# Changes to a nanobody designed against NusB

Target, the transcription antitermination protein NusB from a Paracoccaceae bacterium: MNEDRKNKQGKWAKRISRLNTVQALFQMEASNQGVDYVIADFLENGFGEMIDGVQLPSPNKNFFRTLLHSAVDNQQKIDRLIHSKLPDNWTIDRIDPTIRAIFRASCAEMMLNKTPVKVIINEYVDIAESFFPSGKESGFVNAIVENLVKELSPIAQES

Starting nanobody (VHH): EVQLVESGGGLVQPGGSLRLSCTTSTSTEDPFEEGWYRQAPGKQRELVASISILGGIDYADSMKGRFTISRDNARNTVFLEMNNLTTEDTAVYYCNALKDKEGFTFENYWGQGTQVTVSS

Co-folded model of the target and the binder:
Amino acid sequence: MNEDRKNKQGKWAKRISRLNTVQALFQMEASNQGVDYVIADFLENGFGEMIDGVQLPSPNKNFFRTLLHSAVDNQQKIDRLIHSKLPDNWTIDRIDPTIRAIFRASCAEMMLNKTPVKVIINEYVDIAESFFPSGKESGFVNAIVENLVKELSPIAQES
Amino acid sequence: EVQLVESGGGLVQPGGSLRLSCTTSTSTEDPFEEGWYRQAPGKQRELVASISILGGIDYADSMKGRFTISRDNARNTVFLEMNNLTTEDTAVYYCNALKDKEGFTFENYWGQGTQVTVSS
């Protein structure tokens, strides 16, 4: 296996882990289940699926755990920041639950301070486009994700 | 530069139906939220229905099941279908659009209003 193939498989595994994190955040909110229960459920039932006879790449299980815990551990700060991007009469619970999960996951990854800002923005924009292919929702979602992630960067936090 | 033009108001008998339309002059970006509000004489302006890019459709509880909001993106037009009207629905109906001007600084835009009168 050459270096390019190994790197593509690693990037794909992280991409799947990001999608799984969005799905897990949605599930936690919809079911009121705790983070440890949802992680256990995803690790047991949610990985390694076949679609049309093609084996999907395995997610990065450790990255998935780390993202989901970051979202839970930082939830209050993340939700305050999301709220600051909404109109005065809006509350975060008025946001579509999938979009809310995307915002939370993108912020959670930025707070780990290990993934470049541009990569985070591109990855969660791609997830939003997969859920909302019409383009109208994803355009505004892109603007908010970009703003949230840039504001959480270490340079912005020191100001 | 953003203009909202309402139409479709008028006089209708109780139990009747009306369809309101609001055409938005196009600017550079789609609104964050569009909706219909109404104001009866001596009362506060109240939400009837809204449609938002991040949260879908909302209805005031008293309008649920009778009123339907929808959007025709090709025509930049928002509709309010009103059914089973009663005299308590008599009001001026206002179209509203909420837009991000810059940096999540939201500004409301209002139409001039269209009168709906429900009487026998």

The site on NusB combines helix residues (Lys85, Arg94, Ile99, Lys136, Glu137, Phe140, Ala143, Ile144, Asn147) with loop residues (Leu86, Pro87, Trp90, Ile95, Asp96). Numbering is sequential along each chain and follows no antibody scheme. Nothing here is measured in a lab: the structures are predicted, and each effect is judged from the modelled interface.

Every change is made in the binder. Each trial is built on and compared with the running best, initially the starting design.

## Trial 1: F32Y and L54Y

Phe32 in CDR1 rests against NusB's Pro87, Trp90 and Phe140. Leu54 in CDR2 touches the target's Ile99, Phe103 and Phe140 and shares a backbone hydrogen bond with Asp96.

Predicted affinity falls far below the running best. The model cannot place the variant reliably. Either tyrosine could bring unwelcome bulk and polarity to these nonpolar contacts.

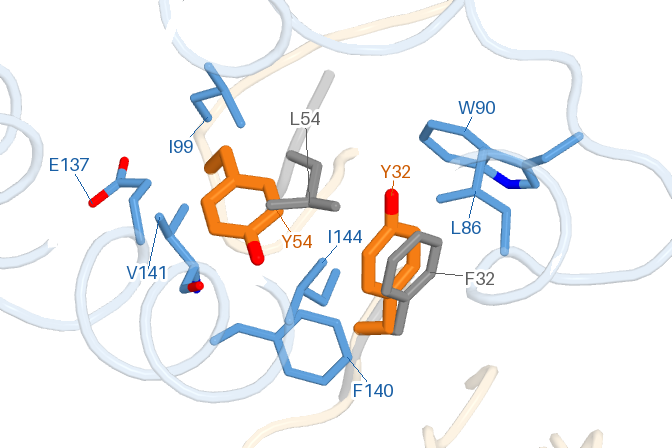
F32Y and L54Y overlaid on the earlier pose near Trp90, Ile99 and Phe140, with old side chains gray, new ones orange and target residues blue. Each close-up shows one of several predicted models, with close polar atoms joined by dashes; the text counts only contacts that most of the models share.

## Trial 2: G55V and F106Y

Gly55 in CDR2 grazes the target's Trp90, Arg94, Ile95 and Asp96. Phe106 in CDR3 lies against Leu86, Pro87 and Phe140.

It would seem that the pair leaves predicted affinity much lower. No dependable pose emerges. Valine may crowd the target loop, or the new hydroxyl may fit poorly.

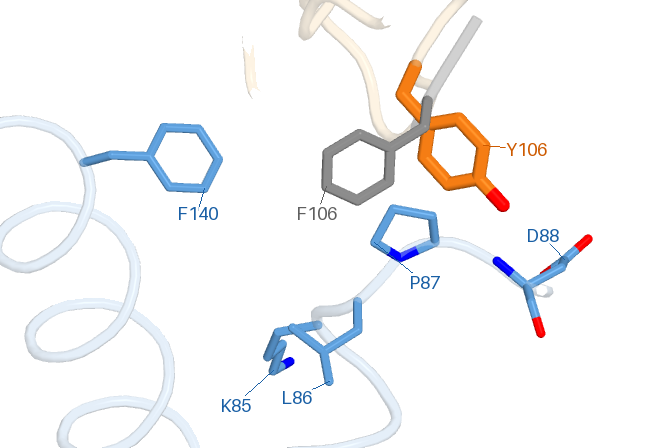
F106Y overlaid on the earlier pose near the target's Leu86, Pro87 and Phe140.

## Trial 3: E33D and L54V

Glu33 in CDR1 leans on and hydrogen-bonds to NusB's Trp90, and forms a salt bridge with Arg94. Leu54 meets the nonpolar patch around the target's Ile99.

These changes are expected to lower affinity sharply. The binder's position becomes uncertain. Each side chain loses a carbon, so either might fall short of its partners.

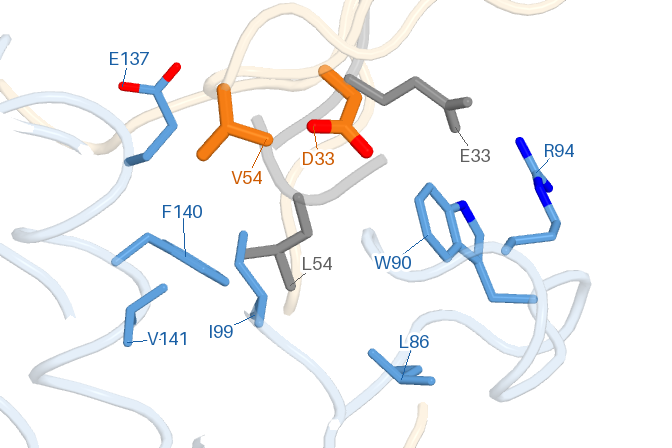
E33D and L54V overlaid on the earlier pose near the target's Trp90, Arg94 and Ile99.

## Trial 4: D58N and F104I

Asp58 in CDR2 forms a salt bridge with the target's Arg94. Phe104 in CDR3 contacts Lys85, Phe140, Ile144 and Asn147.

For this variant, computed affinity declines steeply. There is no trustworthy complex to inspect. The loss of a charge, of a broad ring, or of both could be responsible.

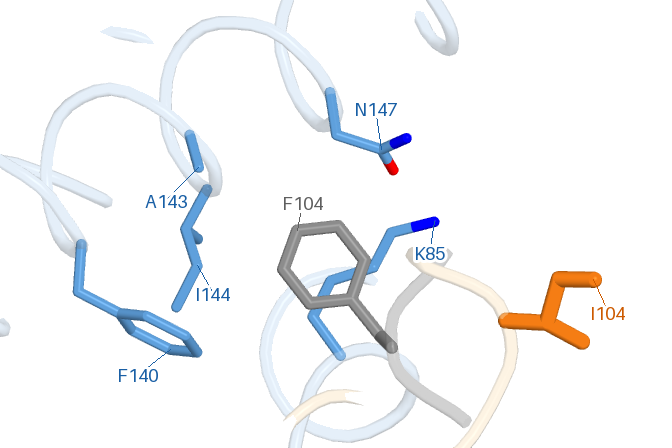
F104I overlaid on the earlier pose near the target's Lys85, Ile144 and Asn147.

## Trial 5: D100L and F104Y

Asp100 in CDR3 sits against NusB's Phe140, while Phe104 reaches Lys85, Phe140, Ile144 and Asn147.

Predicted binding improves, and both changes enter the running best. Leu100 still touches Phe140, plausibly suiting the ring better than a carboxylate does. Tyr104 gives up Phe140, keeps its other partners and adds a hydrogen bond to the Lys85 backbone. Elsewhere, the binder's Leu54 gains contact with Glu137, while its Asn73 leaves Lys136 and its Phe106 leaves Phe140. Neither change can be credited alone.

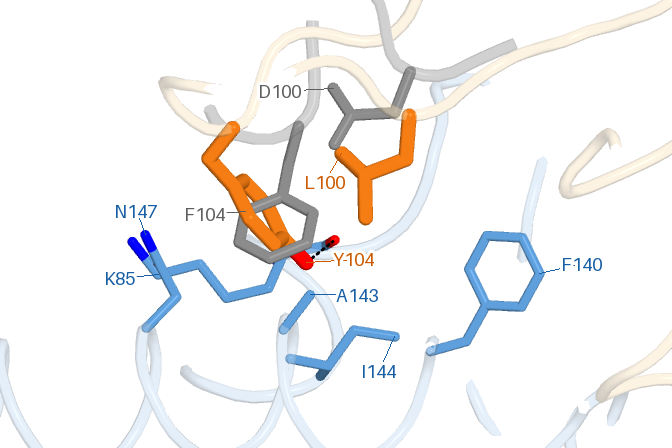
D100L and F104Y beside the target's Lys85, Phe140, Ile144 and Asn147.

## Trial 6: L54P and L98A

Leu54 now touches the target's Ile99, Glu137 and Phe140, still bonded through its backbone to Asp96. Leu98 in CDR3 rests on Pro87.

Following these changes, the binder is predicted to hold NusB far less tightly. The model settles on no convincing arrangement. Proline might distort the backbone that meets Asp96, and alanine may not reach Pro87.

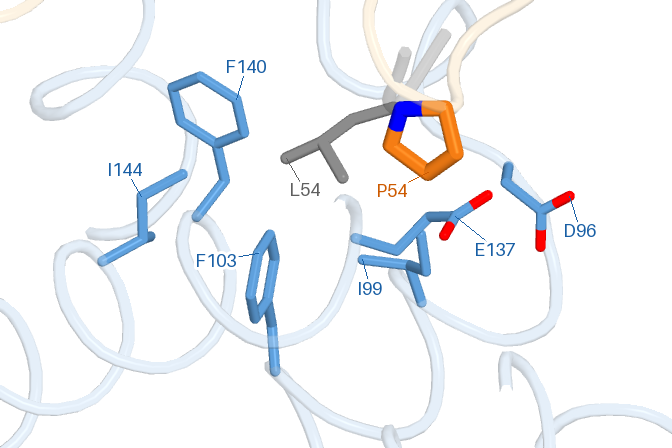
L54P overlaid on the earlier pose near the target's Asp96, Ile99 and Phe140.

## Trial 7: Y104G

Tyr104 hydrogen-bonds to the backbone of NusB's Lys85 and lies against Lys85, Ile144 and Asn147.

Modelled affinity declines from the running best. Gly104 only brushes Asn147. The lost hydrogen bond and ring contacts probably account for the drop.

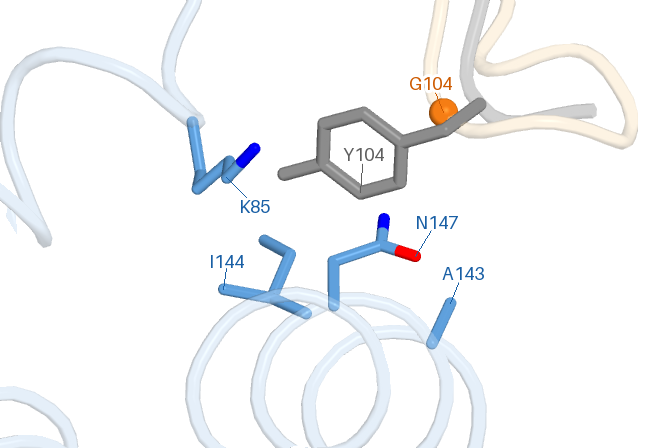
Y104G beside the target's Lys85, Ile144 and Asn147.

## Trial 8: L54I

Leu54 contacts the target's Ile99, Glu137 and Phe140, alongside its backbone bond to Asp96.

It would seem that L54I leaves predicted affinity higher, and it joins the running best. Ile54 keeps Ile99, Phe140 and the Asp96 bond, and trades Glu137 for Trp90. The binder's Gly56 also gains a backbone hydrogen bond to Arg94. Size and nonpolar character are unchanged, so the gain probably comes from a shape that seats CDR2 better.

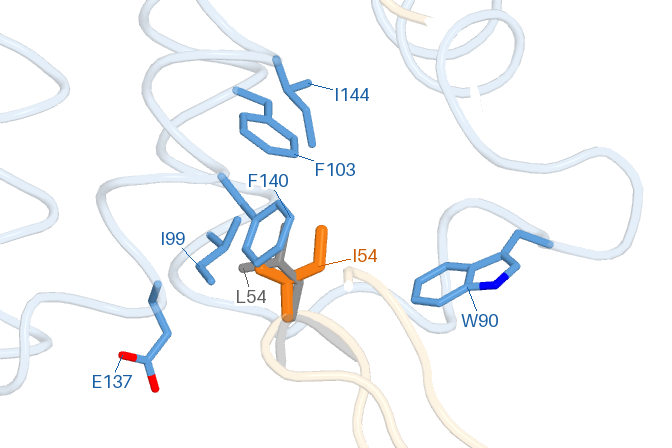
L54I among the target's Trp90, Ile99, Glu137 and Phe140.

## Trial 9: D30Y and F106G

Asp30 in CDR1 lies against NusB's Lys136 and forms a salt bridge with it. Phe106 now rests on Pro87.

This pair is expected to lower affinity greatly. The variant cannot be positioned with confidence. It removes both a charge pair and a ring contact, and their effects cannot be separated.

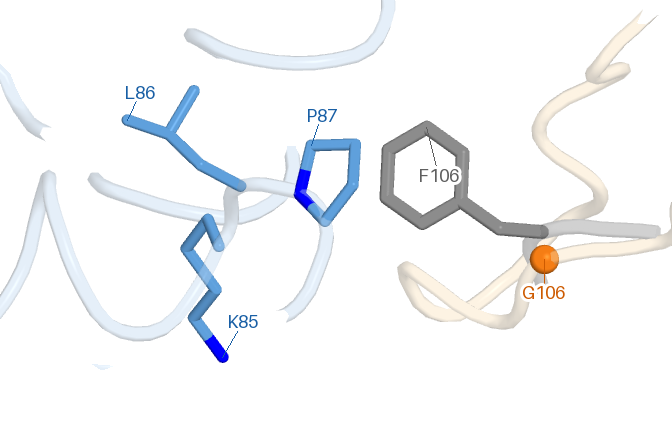
F106G overlaid on the earlier pose near the target's Lys85, Leu86 and Pro87.

## Trial 10: L98F

Leu98 sits against the target's Pro87.

For the L98F variant, computed affinity drops heavily. No reliable pose is found. Phenylalanine is also nonpolar, so its larger, rigid ring is the likely difficulty in a spot shared with the binder's Phe32 and Phe106.

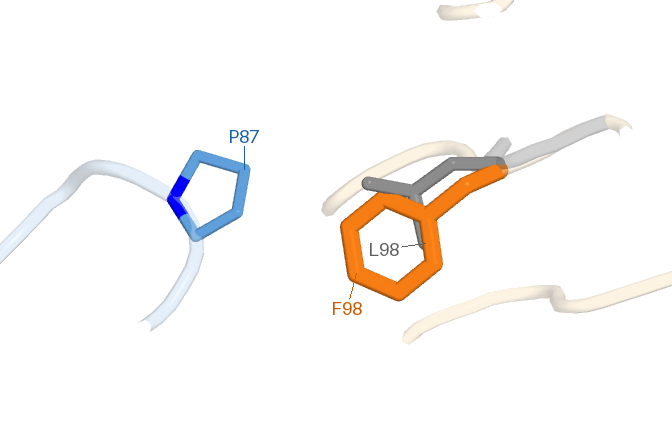
L98F overlaid on the earlier pose beside the target's Pro87.

## Trial 11: G55D

Gly55 passes lightly along NusB's Trp90, Arg94, Ile95 and Asp96.

Predicted binding after G55D is much reduced. The model is unsure where the binder belongs. Valine here was also part of a large loss, which suggests that the loop needs glycine's small size or backbone freedom. Aspartate might additionally repel Asp96.

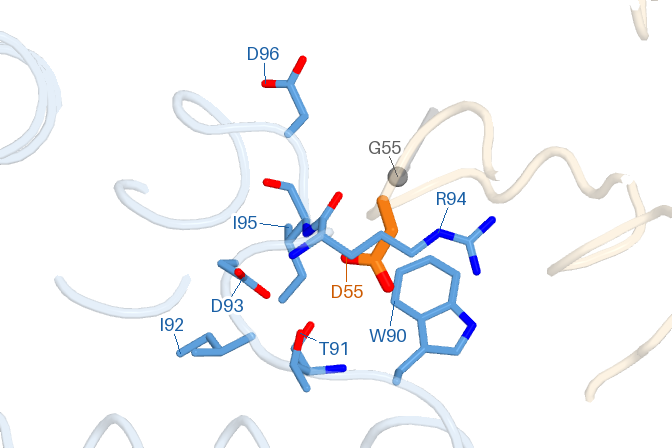
G55D overlaid on the earlier pose near the target's Trp90, Arg94, Ile95 and Asp96.

## Trial 12: Y104H

Tyr104 spans the target's Lys85, Ile144 and Asn147, with a hydrogen bond to the Lys85 backbone.

Following Y104H, the binder is expected to bind far less tightly. His104 retains only Asn147, and the binder's Gly56 loses its bond to Arg94. The shorter, more polar ring seems unable to bridge the site. The contacts do not fully explain why this loss is larger than the one with glycine.

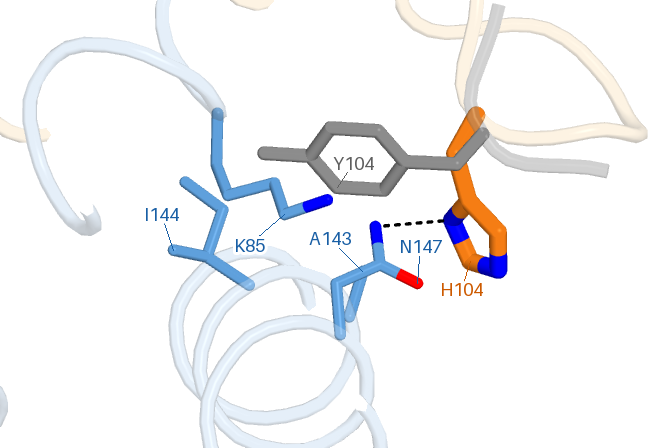
Y104H beside the target's Lys85, Ile144 and Asn147.

## Trial 13: G56S

Gly56 in CDR2 hydrogen-bonds through its backbone to NusB's Arg94.

Modelled affinity falls well below the running best. The predicted complex is too uncertain to read. Serine could in principle make the same bond, so it may instead crowd the loop or disfavor a backbone shape that glycine allows.

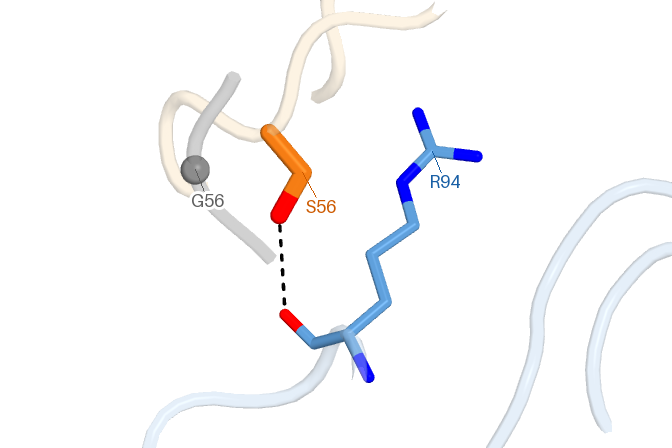
G56S overlaid on the earlier pose beside the target's Arg94.

## Trial 14: F106K

Phe106 lies on the target's Pro87.

It would seem that F106K leaves predicted affinity far lower. No credible placement results. A flexible, charged chain probably covers proline poorly, and it may be repelled by the target's nearby Lys85.

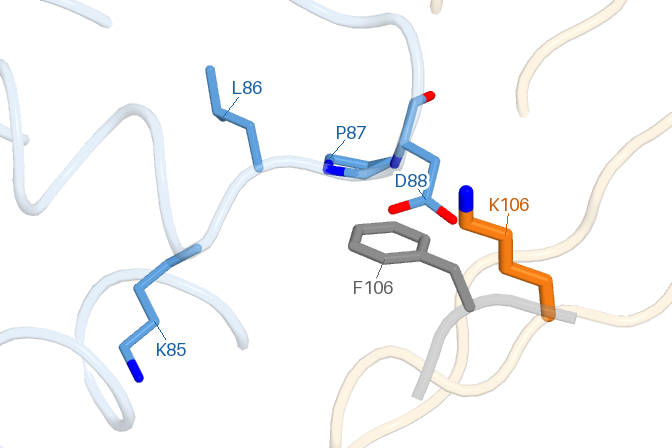
F106K overlaid on the earlier pose near the target's Lys85, Leu86 and Pro87.

## Trial 15: F106Y

Phe106, the ring on NusB's Pro87, becomes tyrosine again, this time without G55V.

F106Y is expected to lower affinity markedly. Tyr106 touches Leu86 and Pro87 and hydrogen-bonds to the Lys85 backbone, while the binder's Tyr104 loses its own bond there. In CDR2, Ile54 gains the target's Ile95, but Ile53 loses Glu137 and Gly56 loses its Arg94 bond. The two tyrosines may compete for one backbone partner, shifting the binder, so a new hydrogen bond need not be a net gain.

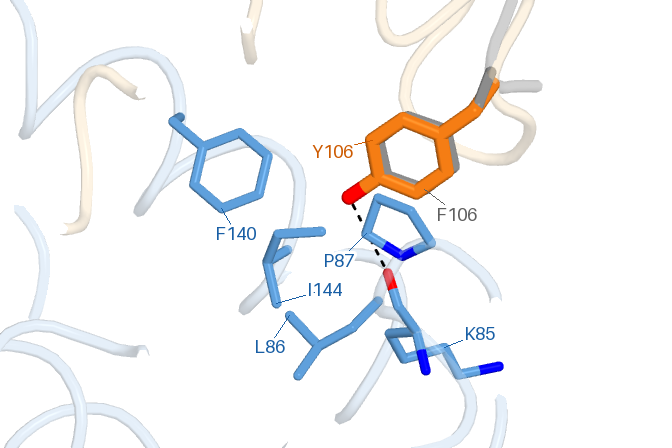
F106Y beside the target's Lys85, Leu86 and Pro87.

## The resulting design

The overall best comes from trial 8 and carries L54I, D100L and F104Y. Its predicted binding is far better than that of the starting design, and its interface is modelled with confidence.

Final sequence: EVQLVESGGGLVQPGGSLRLSCTTSTSTEDPFEEGWYRQAPGKQRELVASISIIGGIDYADSMKGRFTISRDNARNTVFLEMNNLTTEDTAVYYCNALKLKEGYTFENYWGQGTQVTVSS

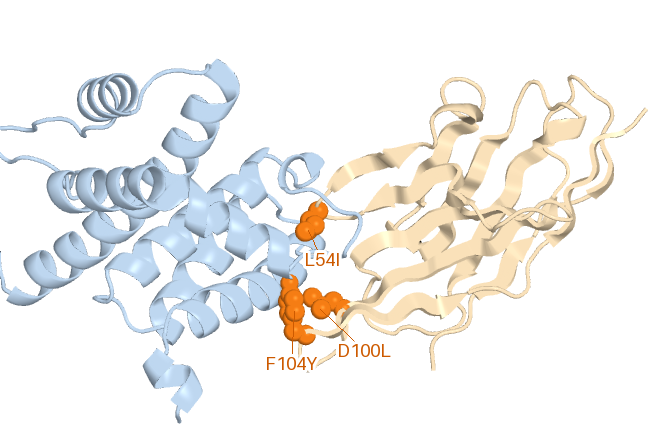
The final complex, with NusB pale blue, the nanobody pale orange and the side chains that differ from the start as orange spheres.

## What NusB wants from a binder

The predictions favor nonpolar side chains of well-matched shape around the target's Pro87, Trp90, Ile99 and Phe140. In the binder, Phe32, Ile53, Ile54, Leu98, Leu100 and Phe106 cover this surface. Position 54 does better with isoleucine than leucine, 98 with leucine than phenylalanine, and 106 with phenylalanine than tyrosine or lysine. At 104, tyrosine outperforms glycine and histidine, reaching the target's Lys85 backbone, Ile144 and Asn147. Leu100 is supported only in combination with Tyr104.

Polar contacts complete the modelled interface. The binder's Asp30 pairs with Lys136, and its Glu33 engages Trp90 and Arg94, although neither acidic residue is tested alone. Its Ser50 and the Gly56 backbone also bond to Arg94, and the Ile54 backbone bonds to Asp96.

The predictions favor keeping glycine at binder positions 55 and 56, and avoiding extra bulk at 98, a shorter side chain at 104, and a hydroxyl or positive charge at 106.